Substitutions in a minibinder against a SiaB family kinase

The binder covers a largely helical surface of a SiaB family protein kinase from Candidatus Magnetobacterium casensis, laying its strands across a mixture of nonpolar and charged side chains. All structures and binding changes described here are computational predictions, not laboratory observations.

Target sequence: MIDKIRFIKQHFDEEGIIVSLSGILSHSIIASVAEAVGESLEKLDINNRLVNNVFAIFIEMAQNLITYINDKGDSISNTHKDSGIILVGYDKQKNRYFVASGNTILASDKASIHDKVGKIIAMDSATLKDYYRTLRKSGQDAHSKGAGLGFAEMQRKASAPLQYSIDDISETEAFFSIKAELWEVR

Starting binder, 94 residues: DVNLSLRIVVNRDDDDEYTIYVAIKIADDDDNTILGAIDRIYVDDADDVERIIRQIEREARKAEERVRRGDLDDVEIIFVDGDGRRRPIRLYSR

Modelled complex:
């Protein structure tokens, strides 16, 4: 491991990662990282609206992770239970900020996740606005069961369509990854 | 002793559609988190945004004081939403 630390740092620098959290995720750990994210973004010379949107998307991704872990974590193998990753960064070559997350999901959830995220990505701005307002009015509790609302929030705040991937780990488990990109409007 | 960190971000989604994002951390002198929470609050009236923020700030200071006294059982920040309902933000040790 010691001989790989330099390589890991180089890779993080190439991707523009500013803040990373990998491992067992909990409310208290996420709250601490949220503080660090806010501080790191404030040190950048960017406008407050962009800072606020990056922070909002970070909260949405963190809520989705915690919600999934709480709802399905007992069904996931011990090697992947409660495990996830969140990244916040700045891609200098594209001049884009990003927030990304990943976690293990049950293979039985793949179709539902494809459907929810795929629908949101495919919506034009007007359709997305109507869909978002419908979900917002349905009164879903922010703590527990708002995955569709969270994806709609992310898509509304992102500067480009969300990118996502579902990669098989085994017959029963897959890895879900999602990325939002943001930049200042010219 | 203990220290409160409270970050509140307000996004305006449309006329009279706001979202308040909250991150709360109560930590010891070594910056180890004792309790933490993240939350998202939907607010459909501009007059309620400032009121709810002030309530959260006041209630967070009360929670900080409970933690300073060693009272960690079921710590919540309670505010009144735009419909007049009492809403909790539960703080977690894990």
């Amino acid at each position: 491991m010691i001989d790989k630390i330099r390589f890991i740092k180089q890779h993080f620098d190439e991707e523009g990662i500013i803040v990373s959290l990998s491992g067992i995720l909990s409310h208290s750990i996420i709250a601490s990282v949220a503080e660090a994210v806010g501080e790191s973004l404030e040190k950048l010379d960017i406008n407050n609206r962009l800072v606020n949107n990056v922070f909002a998307i970070f909260i949405e991704m963190a809520q989705n992770l915690i919600t999934y872990i709480n709802d399905k974590g007992d069904s996931i193998s011990n090697t992947h239970k409660d495990s996830g990753i969140i990244l916040v960064g700045y891609d200098k070559q594209k001049n884009r900020y990003f927030v990304a997350s990943g976690n293990t999901i049950l293979a039985s959830d793949k179709a539902s996740i494809h459907d929810k995220v795929g629908k949101i990505i495919a919506m034009d701005s007007a359709t997305l606005k109507d869909y978002y307002r419908t979900l917002r009015k349905s009164g879903q509790d922010a703590h527990s069961k708002g995955a569709g609302l969270g994806f709609a929030e992310m898509q509304r705040k992102a500067s480009a369509p969300l990118q996502y991937s579902i990669d098989d780990i085994s017959e029963t488990e897959a890895f879900f990854s999602i990325k939002a990109e943001l930049w200042e409007v010219r | 002793d203990v220290n409160l960190s409270l970050r509140i971000v307000v996004n305006r989604d449309d006329d009279d559609e706001y979202t308040i994002y909250v991150a709360i951390k109560i930590a010891d002198d070594d910056d180890n988190t004792i309790l933490g929470a993240i939350d998202r609050i939907y607010v459909d009236d501009a007059d309620d945004v400032e009121r709810i923020i002030r309530q959260i700030e006041r209630e967070a200071r009360k929670a900080e004081e409970r933690v300073r006294r060693g009272d960690l059982d079921d710590v919540e920040i309670i505010f009144v939403d735009g419909d007049g309902r009492r809403r909790p933000i539960r703080l977690y040790s894990r």

Each variant is compared with the parent sequence, the best design so far. Substituted residues always belong to the binder.

1. Changing Asp13 to Trp, Tyr42 to Lys and Asp44 to Glu is predicted to impair binding. Asp13, on the first strand, forms salt bridges with target Arg136 and Lys157, whereas Trp only packs against nearby residues. Lys42 puts a positive charge beside the same arginine, and Glu44 keeps its bridge to it. The variant may suit this basic patch less well.

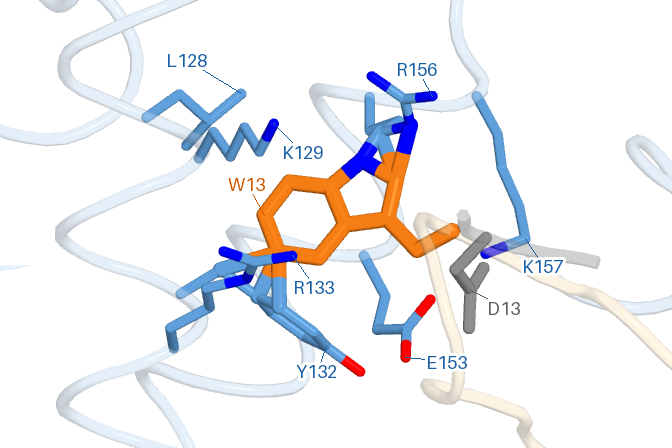
Asp13 to Trp near target Tyr132, Arg156 and Lys157, with the old side chain gray, the new one orange and target residues blue. Dashes in these pictures mark polar contacts in a single prediction; a bond that most other predictions lack is treated as absent in the text.

2. With Val22 to Ile, Ala27 to Thr and Tyr42 to Leu, computed binding is about the same. Leu42, on the third strand, covers target Arg136 and Leu149 as Tyr did. The other two positions hardly engage the target, and the parent stays.

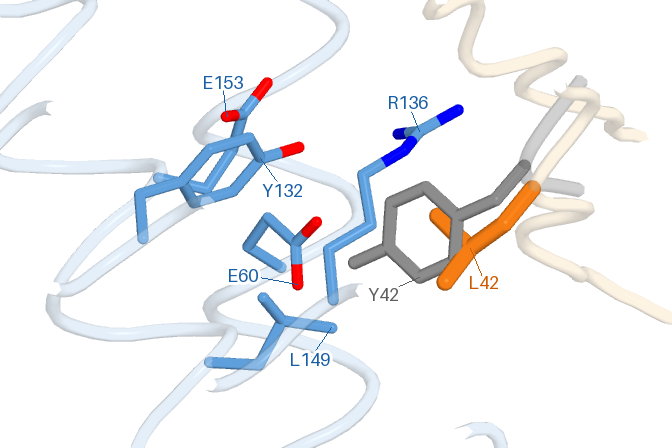
Tyr42 to Leu beside target Arg136 and Leu149.

3. The variant carrying Asn11 to Asp, Asp14 to Glu and Lys25 to Val comes out ahead in the prediction. Asp11 trades a hydrogen bond with target Asn53 for a salt bridge with Lys157, despite nearby Glu153. The longer Glu14 reaches target Arg156 from its loop. Val25 gives up a bridge to target Glu35 but rests on Ala31 and Ser32. Any of these could help, and all enter the parent sequence.

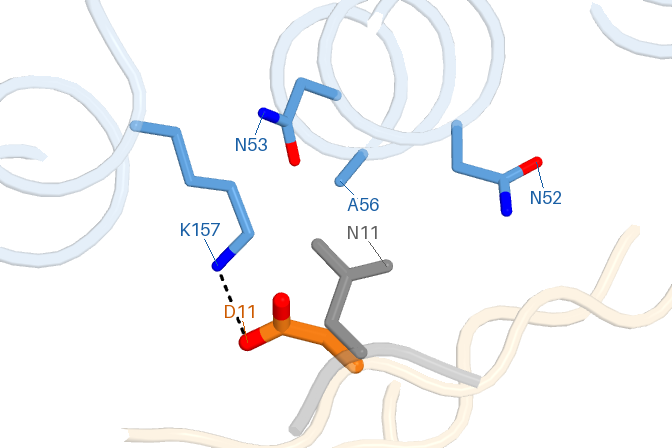
Asn11 to Asp near target Asn53 and Lys157.

4. Ala37 to Gly together with Tyr42 to Leu is predicted to improve binding, and both are kept. Position 37 only grazes target Ala31 either way. Leu42 stays on target Arg136, while binder Arg40 takes over the contact with Leu149. The contacts do not clearly explain the gain, and Leu42 brought none in variant 2.

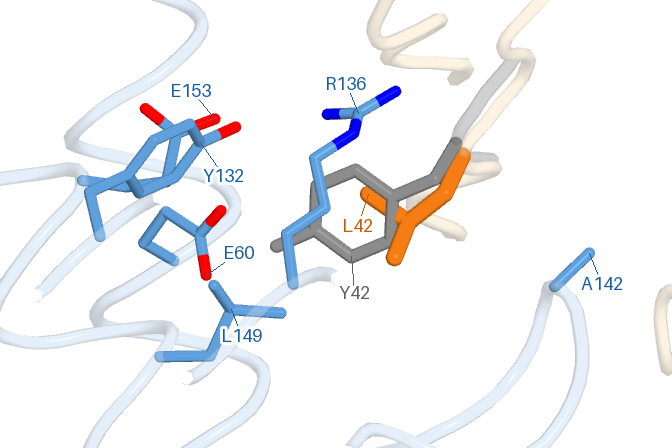
Tyr42 to Leu among target Arg136, Ala142 and Leu149.

5. Computed binding goes down sharply with Glu14 to Leu, Leu42 to Trp and Phe79 to Tyr. Leu14 cannot form the salt bridge that Glu makes with target Lys129 in this parent. Trp42 spreads onto target Gln140 and Leu149, but binder Asp15 and Glu17 lose their bridges to Arg133 and Arg136. Position 79 makes no lasting contact. Lost charge pairing may outweigh the added packing.

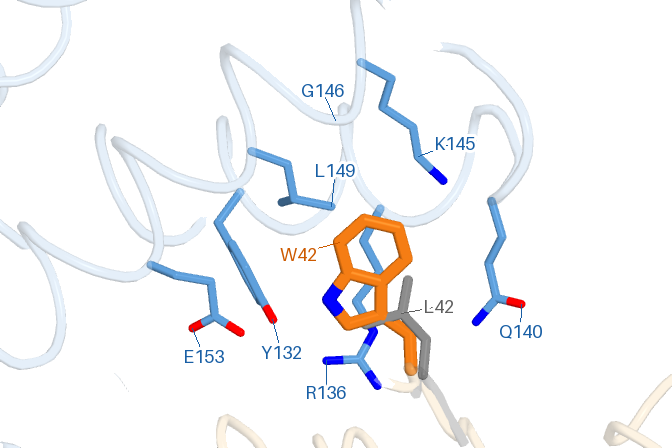
Leu42 to Trp near target Arg136, Gln140 and Leu149.

6. Ser5 to Ala and Tyr18 to Phe leave the prediction essentially unchanged and are not adopted. Ala5 lies against target Glu35 as Ser did. Residue 18 hydrogen-bonds to target Arg136 through its backbone, so neither hydroxyl seems necessary.

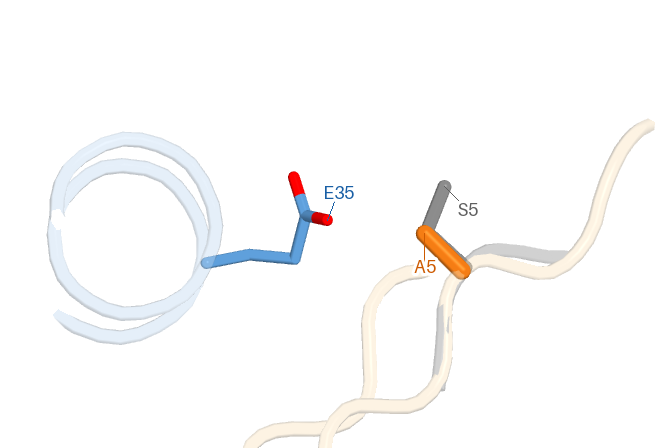
Ser5 to Ala beside target Glu35.

7. A variant with Tyr21 to Arg, Arg40 to Lys and Leu42 to Lys is predicted to bind far more weakly. Tyr21, on the second strand, packs against target Phe55, Ala56 and Ile59 and hydrogen-bonds to Glu60 and Glu153. Arg pairs with both glutamates, but leaves Phe55 and sits near the like charge of Lys157. Lys40 still bridges to target Glu60 but loses Leu149, and Lys42 lies against Arg136. Poorer packing and repulsion are plausible causes.

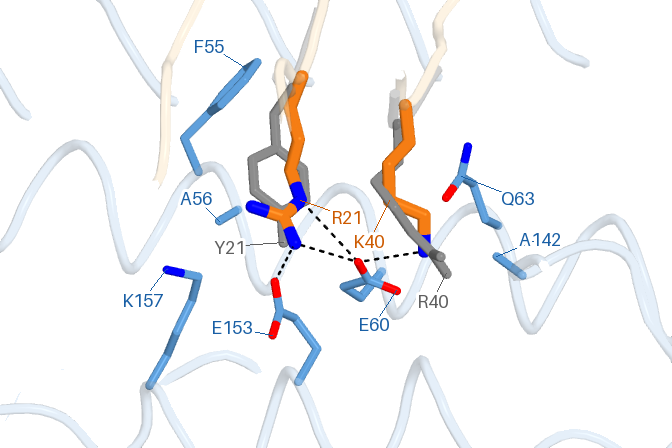
Tyr21 to Arg and Arg40 to Lys around target Phe55, Glu60, Glu153 and Lys157.

8. Combining Gly36 to Met, Arg40 to Tyr and Arg94 to His scores far below the parent. Met36 adds packing along target His27 to Ser32, yet Tyr40 forfeits the salt bridge to Glu60. The terminal His94 also drops a backbone hydrogen bond with target His27. Those losses, or crowding at position 36, could be responsible.

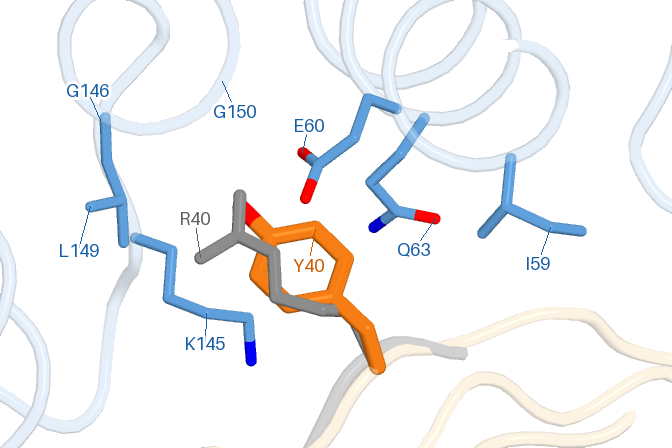
Arg40 to Tyr near target Glu60, Gln63 and Lys145.

9. Tyr21 to Met with Ile89 to Val is predicted to impair binding severely. Met21 retains target Phe55 and Ala56, but loses Ile59, Lys157 and the hydrogen bonds to Glu60 and Glu153. Since residue 89 has no stable target contact, losing the ring and its polar group is the likelier cause.

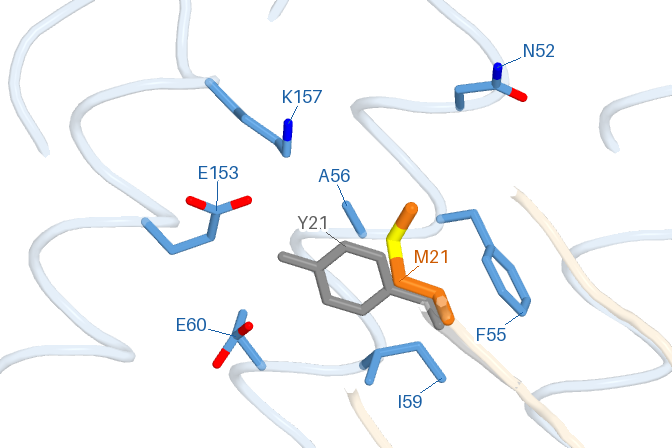
Tyr21 to Met among target Phe55, Ala56, Ile59 and Glu60.

10. Glu14 to His, Glu17 to Arg and Arg94 to Glu make little difference to computed binding, so the parent stands. Salt bridges to target Lys129 and Arg136 disappear, and Arg17 faces a like charge, while Glu94 hydrogen-bonds to target Ser28. These bridges appear dispensable here, which weakens the explanation offered for variant 5.

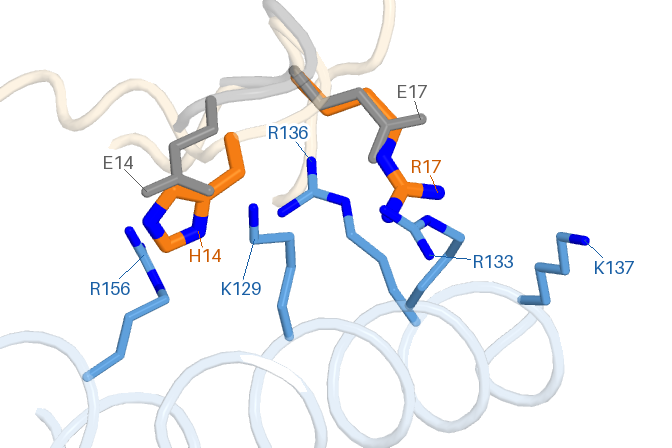
Glu17 to Arg and Glu14 to His near target Lys129, Arg133 and Arg136.

11. With Ser5 to Ala, Tyr21 to Trp and Arg94 to Asn, the design is predicted to bind more tightly and becomes the parent sequence. Trp21 preserves the packing of Tyr, now lies against target Glu153, and still hydrogen-bonds to Glu60. Asn94 exchanges the backbone bond with target His27 for a hydrogen bond to Ser28 and contact with Ile29. Ala5 still touches target Glu35 and brought no gain in variant 6, so the other two are likelier contributors.

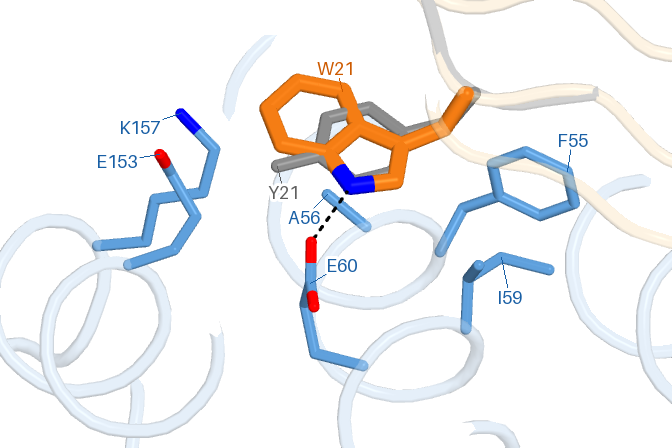
Tyr21 to Trp among target Phe55, Ile59, Glu60 and Glu153.

12. Glu17 to Arg, Tyr18 to Phe and Ile24 to Val score level with the parent and are set aside. Reversing the charge beside target Arg136 is again tolerated, and Phe18 keeps the backbone bond to it. Residue 24 merely brushes target Ala31 in either form.

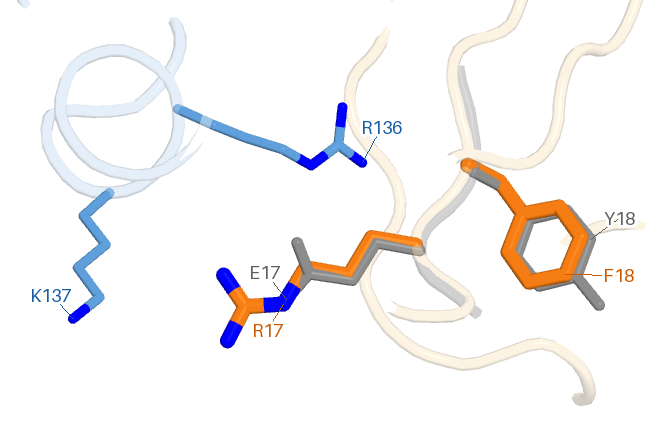
Glu17 to Arg and Tyr18 to Phe beside target Arg136 and Lys137.

13. The set Ala23 to Val, Leu42 to Asp and Asn94 to Gln comes out behind in the prediction. Val23 touches more of the target helix around Ala34, but binder Trp21 loses target Phe55, perhaps through crowding. Asp42 gains salt bridges to target Arg136 and Lys145 while surrendering the contacts Leu makes with Ala142 and Leu149. Gln94 loses the hydrogen bond to target Ser28.

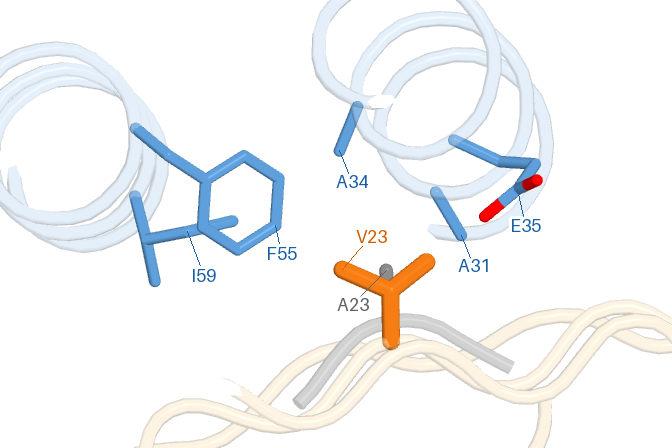
Ala23 to Val near target Ala31, Ala34, Glu35 and Phe55.

14. Gly36 to Val, Phe79 to Tyr and Tyr92 to Arg send computed binding steeply down. Val36 presses on target His27, Ser28 and Ala31, which Gly only skims. Arg92 replaces an aromatic ring against target His27, and Tyr79 loses a faint contact with His143. As in variant 8, there may be too little room at position 36, though neither variant tests this alone.

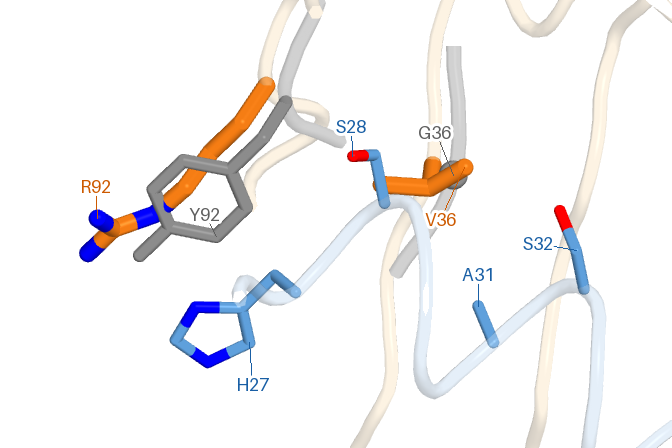
Gly36 to Val and Tyr92 to Arg near target His27, Ser28 and Ala31.

15. Ala46 to Arg plus Phe79 to Trp has no appreciable effect on predicted binding, and the parent is retained. Residue 46, in the binder's helix, has no lasting target contact, and Trp79 gives up only the faint touch on target His143.

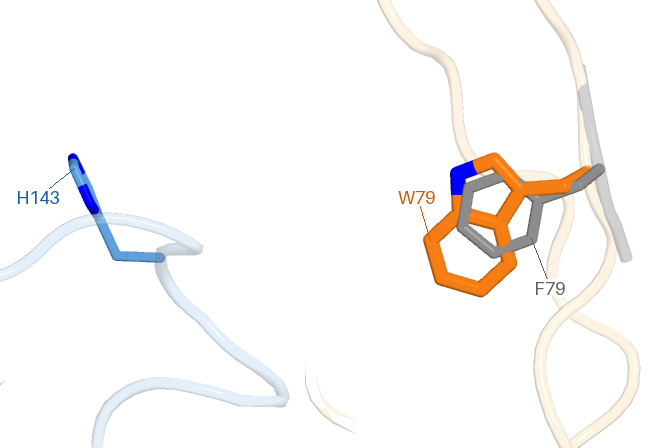
Phe79 to Trp near target His143.

16. Asp15 to Met, Arg40 to Pro and Asp44 to Leu score well below the parent in the prediction, a large drop. The substitutions remove salt bridges to target Arg133, Glu60 and Arg136, respectively. Pro40 contacts target Gln140 and His143 instead, and proline, lacking a backbone NH, may also disturb the third strand.

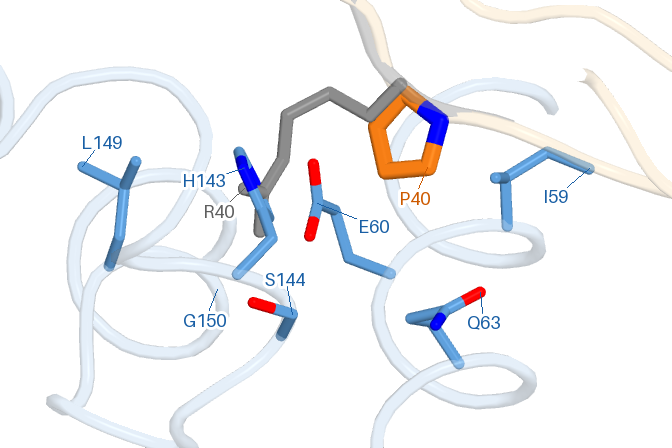
Arg40 to Pro near target Glu60, His143 and Leu149.

17. Asp15 to Asn, Val22 to Ala and Val25 to Ile leave computed binding about where it was. Asn15 replaces the salt bridge to target Arg133 with a hydrogen bond, suggesting that charge is optional there. Residue 22 stays marginal, and Ile25 extends to target Glu35 without evident benefit.

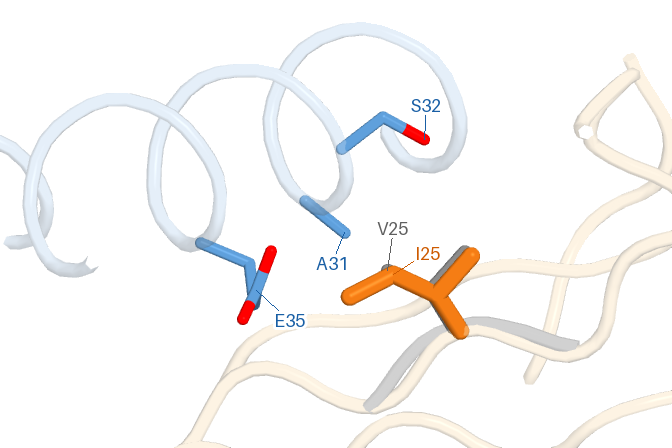
Val25 to Ile beside target Ala31, Ser32 and Glu35.

The best design overall is variant 11, which includes the substitutions from variants 3 and 4. It is predicted to bind far more tightly than the starting binder, with a confidently modelled interface.

Final binder: DVNLALRIVVDRDEDDEYTIWVAIVIADDDDNTILGGIDRILVDDADDVERIIRQIEREARKAEERVRRGDLDDVEIIFVDGDGRRRPIRLYSN

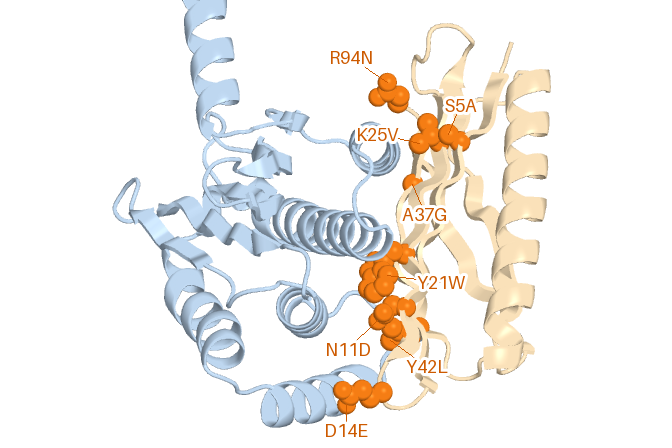
The final complex, with the target pale blue, the binder pale orange and side chains that differ from the start as orange spheres.

The predictions favor an aromatic residue with a hydrogen-bond donor at binder position 21, covering target Phe55, Ala56 and Ile59 while reaching Glu60. Trp serves in the best design, whereas variants with Met or Arg fall far behind. They also favor Arg40 between target Glu60 and Leu149, and Leu42 against Arg136, Ala142 and Leu149. Acidic residues at binder positions 11, 13 and 44 appear to suit the basic patch around target Arg136 and Lys157, while charge at 14, 15 and 17 seems negotiable. Near target His27 to Ser32, the favored design has Val25, Gly36, Tyr92 and Asn94.

The predictions argue against bulk at binder positions 23 and 36, charged residues or Trp at 42, and replacing Arg40. These preferences are inferences, since every variant changes more than one residue.